# Side-chain swaps in a minibinder against precorrin-6A reductase

Target, precorrin-6A reductase: MTLLLLAGTAEARAIATALQGQDVIAALAGATRDPAPLPVPVQSGGFGGEAGFRAFLSQHHIHAVLDATHPYAARITRRSAMVCADLGLPFCQLLRPAWVAGPGDLWTEIAREQEAAAHIPQGATVFLGTGRQSLDGFANLAGRRVICRQIDPPEGPFPFAGGEFLIGRPPFSVQDESALFQRLGVDWLVVKNAGGQASATKLVAARALGIPVLMIARPAPGDWPQVASVAAALAWVGAL

Starting binder: SIEELVDLAVENPKKAKPILQIYAAETGDGDEIEAFEREARARSASPELAEELIRLFKEALYHIQRLNDPEFDNYAAWQ

The two are predicted to dock like this:
């Protein structure tokens, strides 16, 4: 009667803590920098594709899957949902509500990183709030001044002309974000729609300064069971 | 409210860490950092307590953002 918890988010940590002592295995794609240990057994390093996922479910006698991965983890979410449907296993996704534009926001949704160049004039200063892993998708921004913030010192040079890394450790208040954007002369902000209030300070700062935002769309919605909160996810687990 | 949160933490310094972690997890609004700083400095019995409470609140928010904000995920996430 083992639950597989697909993890990597703060919500997954809260779920694991609430289920401590129960028959749960948490799964991570890889190590995160400086994490506290999860209070349940952990499978790290992913599963080795669909075949590995099916083998893991069988070997560990998994009876249900709760997906608490990041909203942009489209491939693992879709694979897990499809495999569970095929095997008749209960599946549910915890999907954090997306940010919704409000008064004063200058948001434009784009489907992928490569589309940003069509919106951003040559010579503009672009702040990438999308992380180091996404940089390859922005290479056609060469000729703009591109700033990519990250926590750790970079291991090598910026991968294309006009870019620079900026070192900063969150959290950043709205005042911190606003002062930074003004000091850098930011013309465009690019973000993924992560949701949640803790990460929204850069969007509040952008609104206050009239900085347009390119919002990278979330993956297309699936047709599998979803909940929007830790409490609802725990209720789903309790009803199994 | 931030004022009530700070009062609770100041009155219970040994329990401040879990108090601030629960608040950050349930309502964790980054827009409240400056208000928290102001109230912690105004209401704490010492500057040392104020700065410790500020540190704990920011660490609680850091862990949420480190896990949930794609800007700060330095490892290959689930694809």
């Amino acid at each position: 009667m083992t639950l597989l918890l697909l993890a990597g988010t703060a919500e997954a940590r809260a779920i694991a803590t609430a289920l401590q002592g129960q028959d749960v295995i948490a799964a991570l794609a890889g190590a995160t920098r400086d994490p506290a240990p999860l209070p349940v057994p952990v499978q790290s390093g992913g599963f080795g594709g669909e075949a590995g996922f099916r083998a893991f479910l069988s070997q560990h006698h998994i009876h249900a899957v709760l997906d608490a991965t990041h909203p942009y983890a489209a491939r693992i979410t879709r694979r897990s949902a499809m495999v569970c449907a095929d095997l008749g296993l209960p599946f549910c996704q915890l999907l954090r509500p997306a940010w919704v534009a409000g008064p004063g926001d200058l948001w434009t949704e784009i489907a992928r990183e490569q589309e940003a160049a069509a919106h951003i004039p040559q010579g503009a200063t672009v702040f990438l709030g999308t992380g180091r892993q996404s940089l390859d998708g922005f290479a056609n921004l060469a000729g703009r001044r591109v700033i990519c913030r990250q926590i750790d010192p970079p291991e090598g040079p910026f991968p294309f002309a006009g870019g620079e890394f900026l070192i900063g450790r969150p959290p950043f208040s709205v005042q911190d974000e606003s002062a930074l954007f003004q000091r850098l002369g930011v013309d465009w902000l690019v973000v993924k729609n992560a949701g949640g209030q803790a990460s929204a300070t850069k969007l509040v700062a952008a609104r206050a300064l009239g900085i347009p935002v390119l919002m990278i769309a979330r993956p297309a919605p699936g047709d599998w069971p979803q909940v929007a909160s830790v409490a609802a996810a725990l209720a789903w687990v309790g009803a199994l | 409210s931030i004022e009530e949160l700070v009062d609770l933490a100041v009155e219970n310094p040994k329990k401040a860490k879990p108090i601030l972690q629960i608040y950050a997890a349930e309502t964790g609004d980054g827009d409240e950092i400056e208000a928290f700083e102001r109230e912690a400095r105004a209401r704490s019995a010492s500057p040392e307590l104020a700065e410790e409470l500020i540190r704990l609140f920011k660490e609680a928010l850091y862990h949420i953002q480190r896990l949930n904000d794609p800007e700060f995920d330095n490892y290959a996430a689930w694809q």

All structures and outcomes described here come from computational prediction, and none has been measured.

## 1. Asp29Thr+Gly30Ala

Consider Asp29Thr+Gly30Ala. In the starting binder, loop residue Asp29 rests against target Gln197, while Gly30 in helix 3 only grazes the target around Ser173. The pair is predicted to help binding and becomes the running best.

Thr29 keeps the Gln197 contact, and Ala30 packs against target Pro171, Phe172 and Ser173. Binder helix 2 gains contacts with target Thr17 and Val230, while binder Ile33 and Lys58 lose packing. The alanine methyl may fill a gap and steady its helix, but neither swap is tested alone.

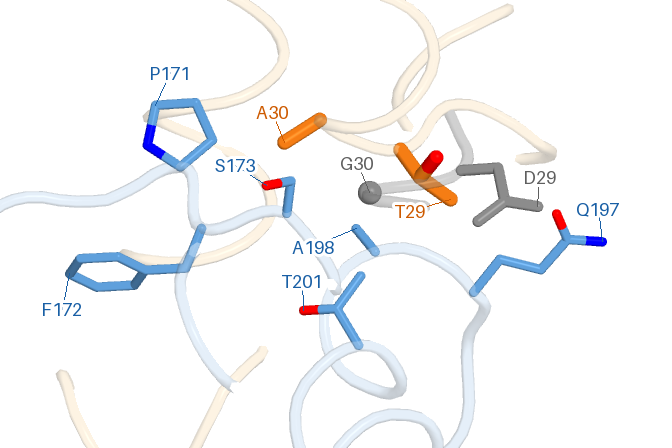
Asp29Thr+Gly30Ala near target Pro171, Phe172, Ser173 and Gln197, with old side chains gray, new ones orange and target residues blue. Throughout, dashed lines are the polar contacts of just the one model drawn; the text follows the consensus of the predictions, so the two can differ.

## 2. Ala25Leu+Trp78Ala

Ala25 in helix 2 brushes target Glu11. Trp78, in the binder's tail, hydrogen-bonds to the target Ala7 backbone and lies against a patch including Leu28, Phe47 and Ile76. In models of the complex, Ala25Leu+Trp78Ala binds about as favorably as the running best and is not kept.

Leu25 meets target Ala10 and Glu11, whereas Ala78 retains only target Ala29. Either the leucine offsets the loss or the tryptophan contributes less than its contacts suggest.

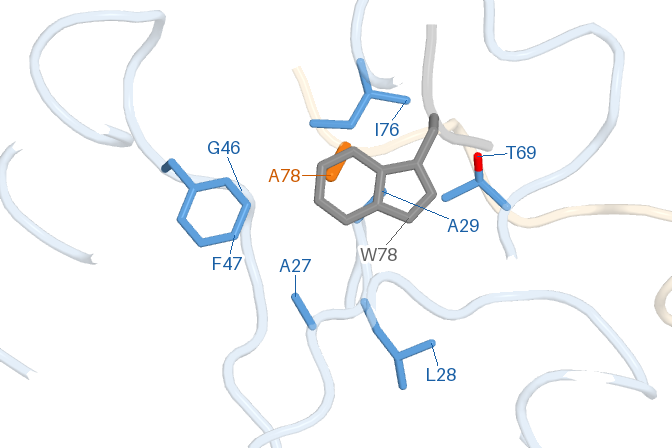
Trp78Ala beside target Leu28, Ala29, Phe47 and Ile76.

## 3. Ile64Ala+Asp73Ser

Ile64 in helix 4 contacts target Ala10 and Ala198, and Asp73 in the tail skims target Gln133. Variant Ile64Ala+Asp73Ser is predicted to be affinity-enhancing, and both swaps are carried forward.

Neither new residue makes much contact. Elsewhere, binder Ala25, Thr29 and Gln65 gain packing against target Ala10, Thr201 and Ser199, respectively. Less bulk at position 64 may let the binder settle differently, although removing the charge at 73 could also contribute.

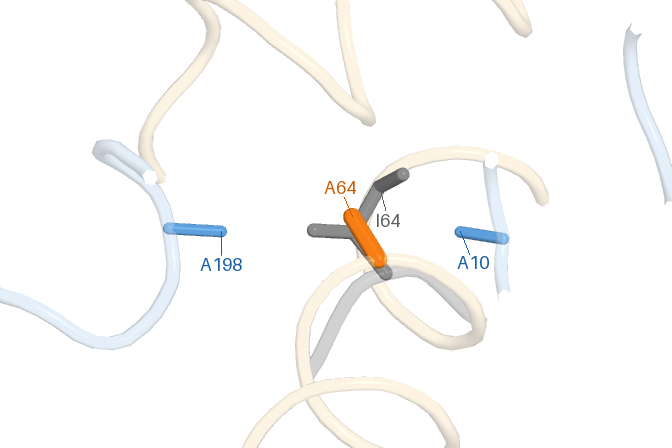
Ile64Ala beside target Ala10 and Ala198.

## 4. Ile22Thr+Gln65Tyr

Ile22 in helix 2 touches target Val230. Gln65 in helix 4 sits against target Pro170, Ala198 and Ser199 and hydrogen-bonds to the Phe172 backbone. Set against the running best, Ile22Thr+Gln65Tyr is a roughly equivalent binder by prediction and is not adopted.

Thr22 still touches Val230. Tyr65 exchanges the backbone bond for hydrogen bonds to target Arg149 and Glu177, plausibly an even trade.

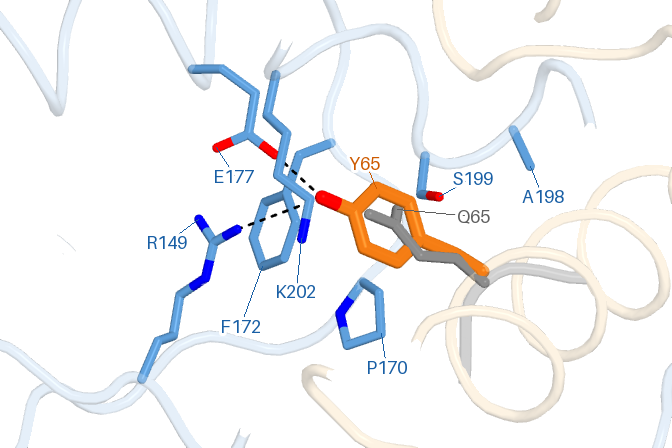
Gln65Tyr among target Arg149, Pro170, Phe172 and Glu177.

## 5. Gln21His+Glu71Arg

Take Gln21His+Glu71Arg. Gln21 in helix 2 hydrogen-bonds to target Thr17, and Glu71 in the tail forms salt bridges with target Arg149 and Lys202. The pair is predicted to hurt binding and is dropped.

His21 loses the Thr17 bond. Arg71 pairs with target Glu177 but places a positive charge beside Arg149 and Lys202. Repulsion there is a likely cause, though the two swaps cannot be separated.

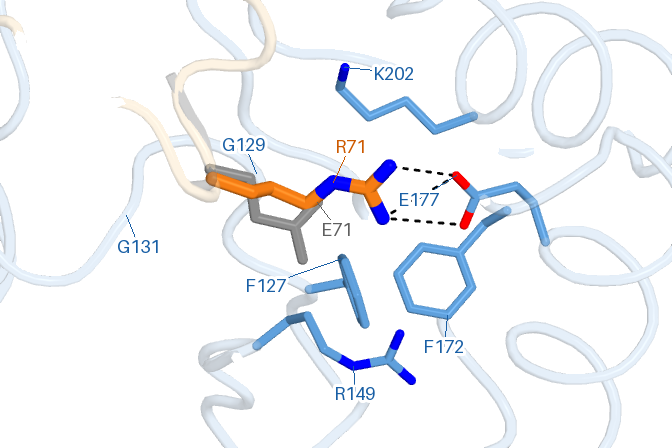
Glu71Arg near target Arg149, Glu177 and Lys202.

## 6. Gln21Leu+Gln65Tyr

Binder Gln21 contacts target Ala14 and Thr17, while Gln65 bonds to the target Phe172 backbone. In the modelled complex, Gln21Leu+Gln65Tyr binds about as well as the running best, which stays in place.

Leu21 gives up the Thr17 hydrogen bond but lies along target Arg13, Ala14 and Thr17, and Tyr65 again reaches target Arg149 and Glu177. The bond from position 21 thus appears dispensable, which points toward Glu71Arg as the liability in design 5.

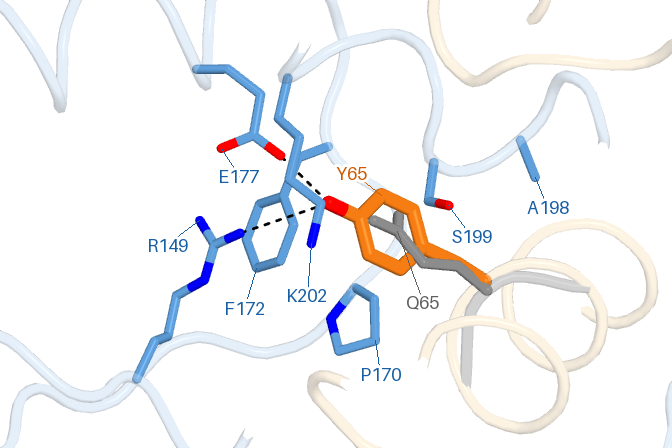
Gln65Tyr with target Arg149, Glu177, Ala198 and Ser199.

## 7. Gly28Leu+Leu67Phe

Loop residue Gly28 shares a backbone hydrogen bond with target Ala198, and Leu67 in helix 4 leans on target Thr9 and Arg13. Variant Gly28Leu+Leu67Phe is computed to be affinity-lowering and is set aside.

Leu28 loses the backbone bond, and Phe67 keeps only Thr9. The loop may need glycine's small size and flexibility to approach the target, or the rigid ring may fit poorly at 67.

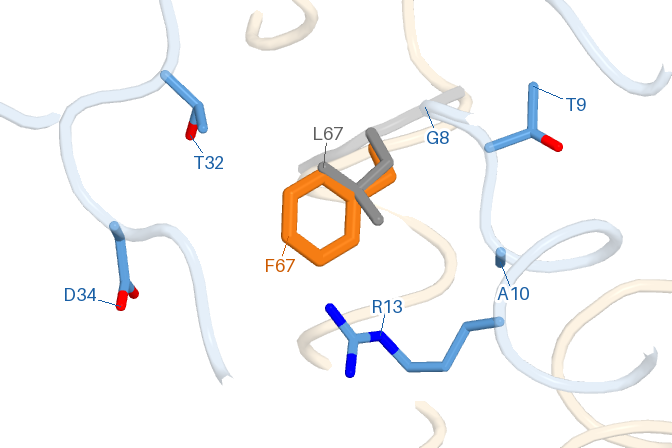
Leu67Phe beside target Thr9, Ala10 and Arg13.

## 8. Asp31Asn+Gln65Leu

Asp31 in helix 3 and Gln65 in helix 4 hydrogen-bond to the target backbone at Val174 and Phe172, respectively. Compared with the running best, Asp31Asn+Gln65Leu is a weaker predicted binder and is not kept.

Asn31 preserves the aspartate's contacts and adds a bond to target Gln175. Leu65 still packs but has no polar group to replace the lost hydrogen bond. Since tyrosine is tolerated here, position 65 may prefer a side chain that can hydrogen-bond.

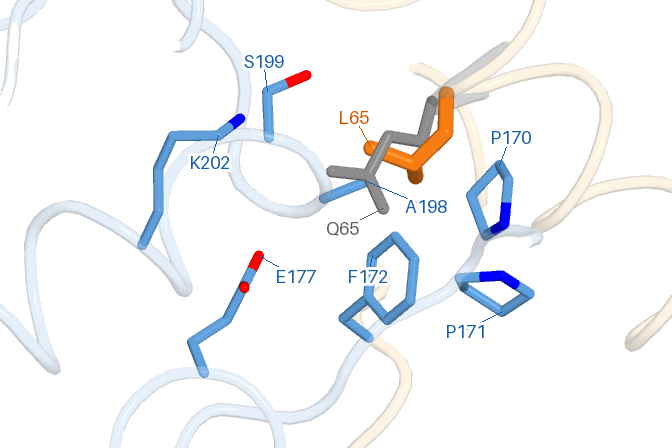
Gln65Leu among target Pro170, Pro171, Phe172 and Ser199.

## 9. Asn74Ser+Gln79Asp

Consider two tail swaps, Asn74Ser+Gln79Asp. Asn74 hydrogen-bonds to target Gln133, and Gln79 rests on target Arg75. Predicted binding is essentially unchanged, and the running best stands.

Ser74 has no persistent contact, and Asp79 scarcely reaches Arg75 despite its complementary charge. Both original contacts seem peripheral.

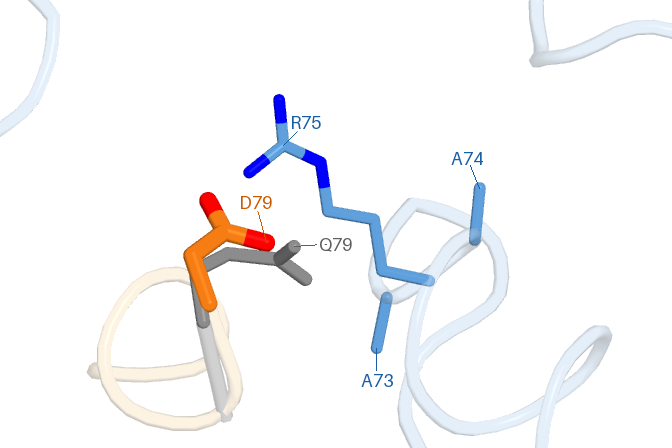
Gln79Asp near target Ala73, Ala74 and Arg75.

## 10. Ile22Thr+His63Asp

Binder Ile22 lies against target Val230, and His63 in helix 4 against target Arg13. In the computed complex, Ile22Thr+His63Asp binds about as favorably as the running best and is not adopted.

Thr22 maintains its contact, and Asp63 forms a salt bridge with Arg13. The cost of stripping water from the charges may cancel their attraction.

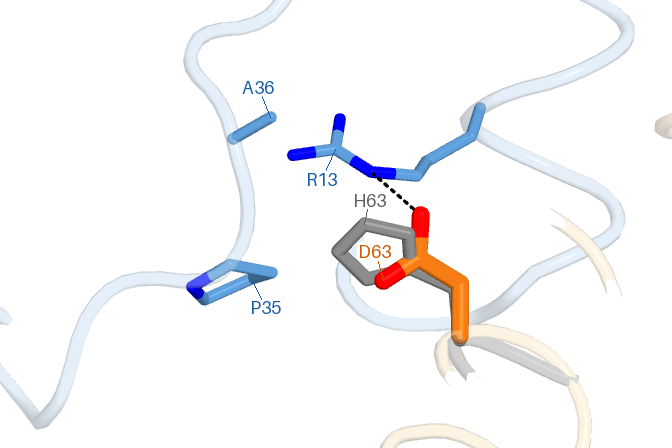
His63Asp near target Arg13, Pro35 and Ala36.

## 11. Pro70Asp+Ala77Ser

In the binder's tail, Pro70 contacts target His70, Lys192 and Ala194, while Ala77 grazes target Ala29. Variant Pro70Asp+Ala77Ser is predicted to be affinity-preserving, leaving the running best as it is.

Asp70 hydrogen-bonds to target His70 and stays against Lys192, perhaps making up for lost proline packing. Ser77 remains at the margin of the interface.

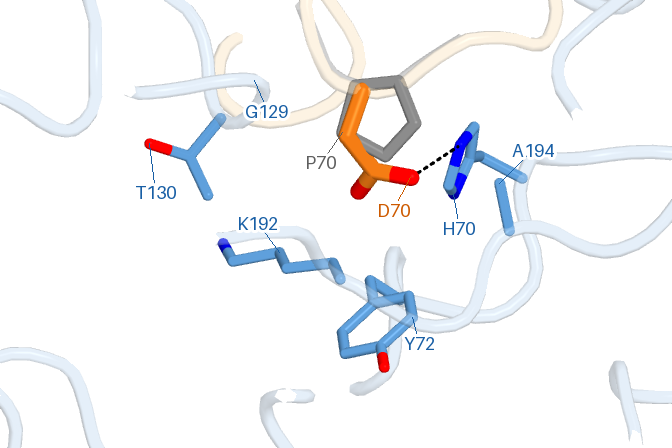
Pro70Asp among target His70, Lys192 and Ala194.

## 12. Asp31Tyr+Asn68Tyr

Binder Asp31 sits against target Ser173 and Val174. Asn68, at the end of helix 4, hydrogen-bonds to target Glu11, Arg96 and the Ala10 backbone. Set against the running best, Asp31Tyr+Asn68Tyr is predicted to be a far weaker binder and is discarded.

Tyr31 makes no lasting contact. Tyr68 packs broadly and bonds to the target Ala194 backbone but forfeits those asparagine bonds, and binder Gly28 loses its bond to target Ala198. Bulky rings probably disrupt a close polar fit at one or both sites.

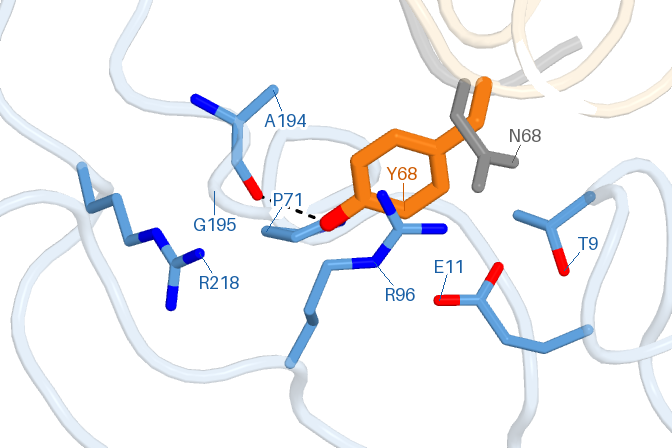
Asn68Tyr among target Thr9, Glu11, Arg96 and Ala194.

## 13. Ala25Asn+Glu71Trp

Take Ala25Asn+Glu71Trp. Binder Ala25 touches target Ala10 and Glu11, while Glu71 pairs with target Arg149 and Lys202 and shares a backbone bond with Gly129. The swaps are predicted to hurt binding severely and are dropped.

Asn25 adds a bond to the Ala10 backbone. Trp71 packs against target Phe127 and Leu128 but loses the salt bridges and the Gly129 bond. Together with design 5, this suggests that the site favors a negative charge, although a penalty from Asn25 is not excluded.

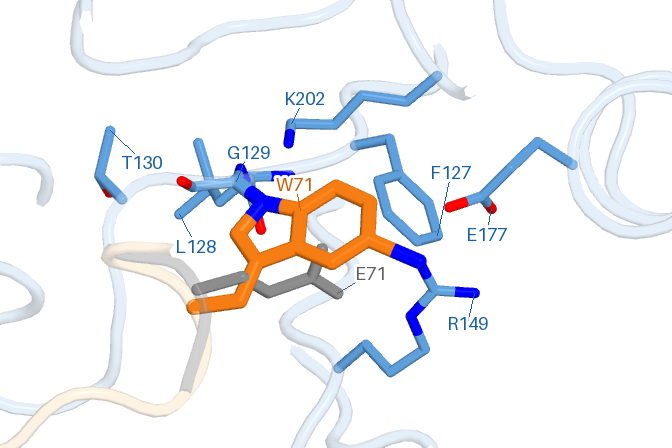
Glu71Trp among target Phe127, Gly129, Arg149 and Lys202.

## 14. Ile33Gln+Arg66Gly

Ile33 in helix 3 brushes target Pro171, and Arg66 in helix 4 rests on target Ile151. As modelled, Ile33Gln+Arg66Gly binds about as well as the running best and is not carried forward.

Gln33 stays marginal, and Gly66 loses the Ile151 contact. Neither original side chain appears to contribute much.

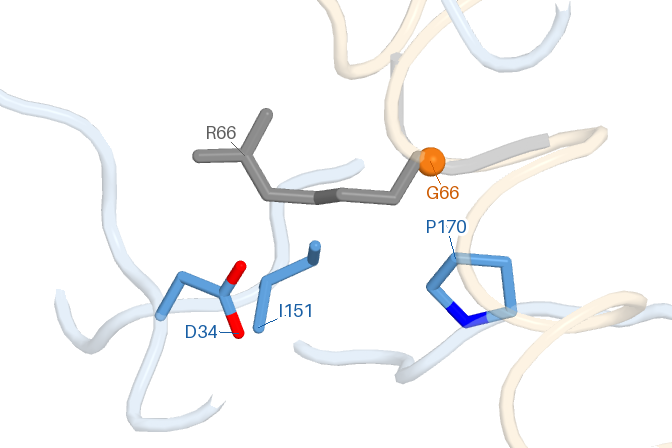
Arg66Gly near target Asp34, Ile151 and Pro170.

## 15. Gln65Tyr+Leu67Glu

Binder Gln65 bonds to the target Phe172 backbone, and Leu67 contacts target Thr9 and Arg13. Variant Gln65Tyr+Leu67Glu is computed to preserve affinity, and the running best is retained.

Tyr65 again bonds to target Arg149 and Glu177, while Glu67 keeps Thr9 and forms a salt bridge with Arg13. This tolerance at 67 makes Gly28Leu more suspect in design 7, without clearing phenylalanine.

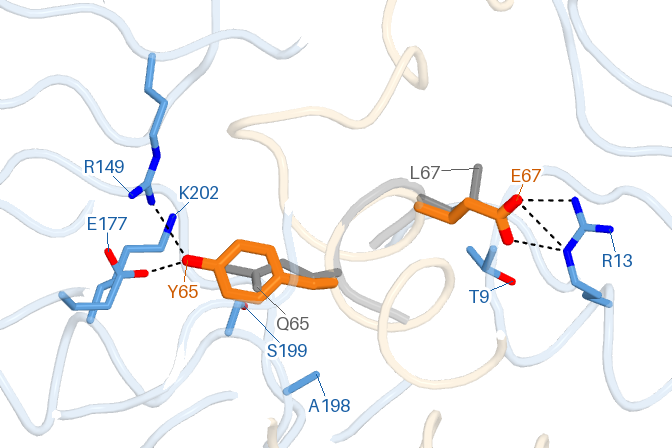
Gln65Tyr+Leu67Glu with target Thr9, Arg13, Arg149 and Glu177.

## 16. Asp31Asn+Pro70Ile

Binder Asp31 bonds to the target Val174 backbone, and Pro70 lies against target His70, Lys192 and Ala194. Asp31Asn+Pro70Ile is predicted to be about equivalent to the running best and does not replace it.

Asn31 again adds a bond to target Gln175, and Ile70 trades Ala194 for target Tyr72 and Thr130. The apparent tolerance of Asn31 suggests that Gln65Leu drives the decline in design 8.

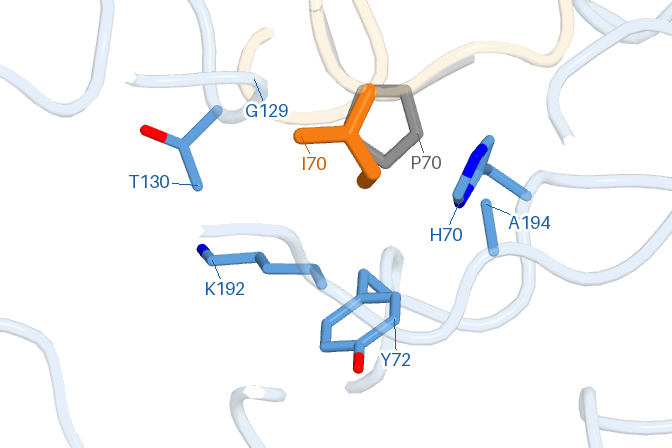
Pro70Ile among target His70, Tyr72, Thr130 and Lys192.

## What the predictions favor

The best overall is design 3, which carries Asp29Thr+Gly30Ala+Ile64Ala+Asp73Ser. It ranks far above the start, and its interface is predicted with confidence.

Final binder: SIEELVDLAVENPKKAKPILQIYAAETGTADEIEAFEREARARSASPELAEELIRLFKEALYHAQRLNDPEFSNYAAWQ

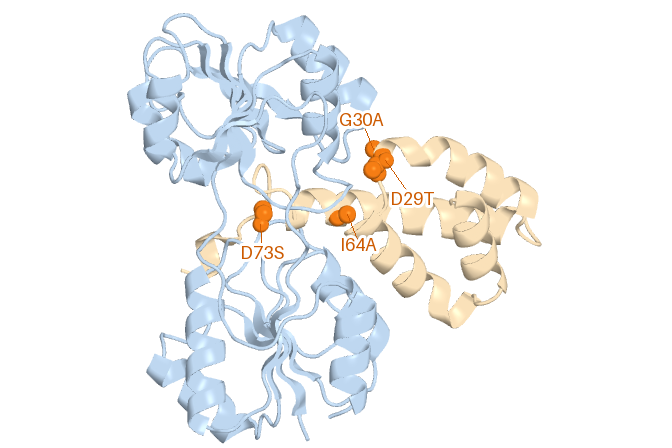
The whole final complex, with the target pale blue, the binder pale orange and side chains that differ from the start as orange spheres.

Because the swaps come in pairs, preferences at single positions are inferences. The predictions favor a polar core where helix 4 meets the tail: binder Glu71 facing target Arg149 and Lys202, a compact Asn68 bonding to target Glu11 and Arg96, and glutamine or tyrosine at 65. A second patch, along target residues 171–174 and 197–201, favors small binder residues, namely Gly28, Thr29, Ala30 and aspartate or asparagine at 31. Alanine at 64 together with serine at 73 is also preferred.

Binder positions 22, 33, 63, 66, 70, 74, 77 and 79 accept the swaps tried without gain, and even Trp78 can be lost when Leu25 accompanies the change. The predictions argue against a positive or aromatic residue at 71, leucine at 65, and added bulk at 28, 31 or 68, where existing hydrogen bonds seem to be worth more than extra packing.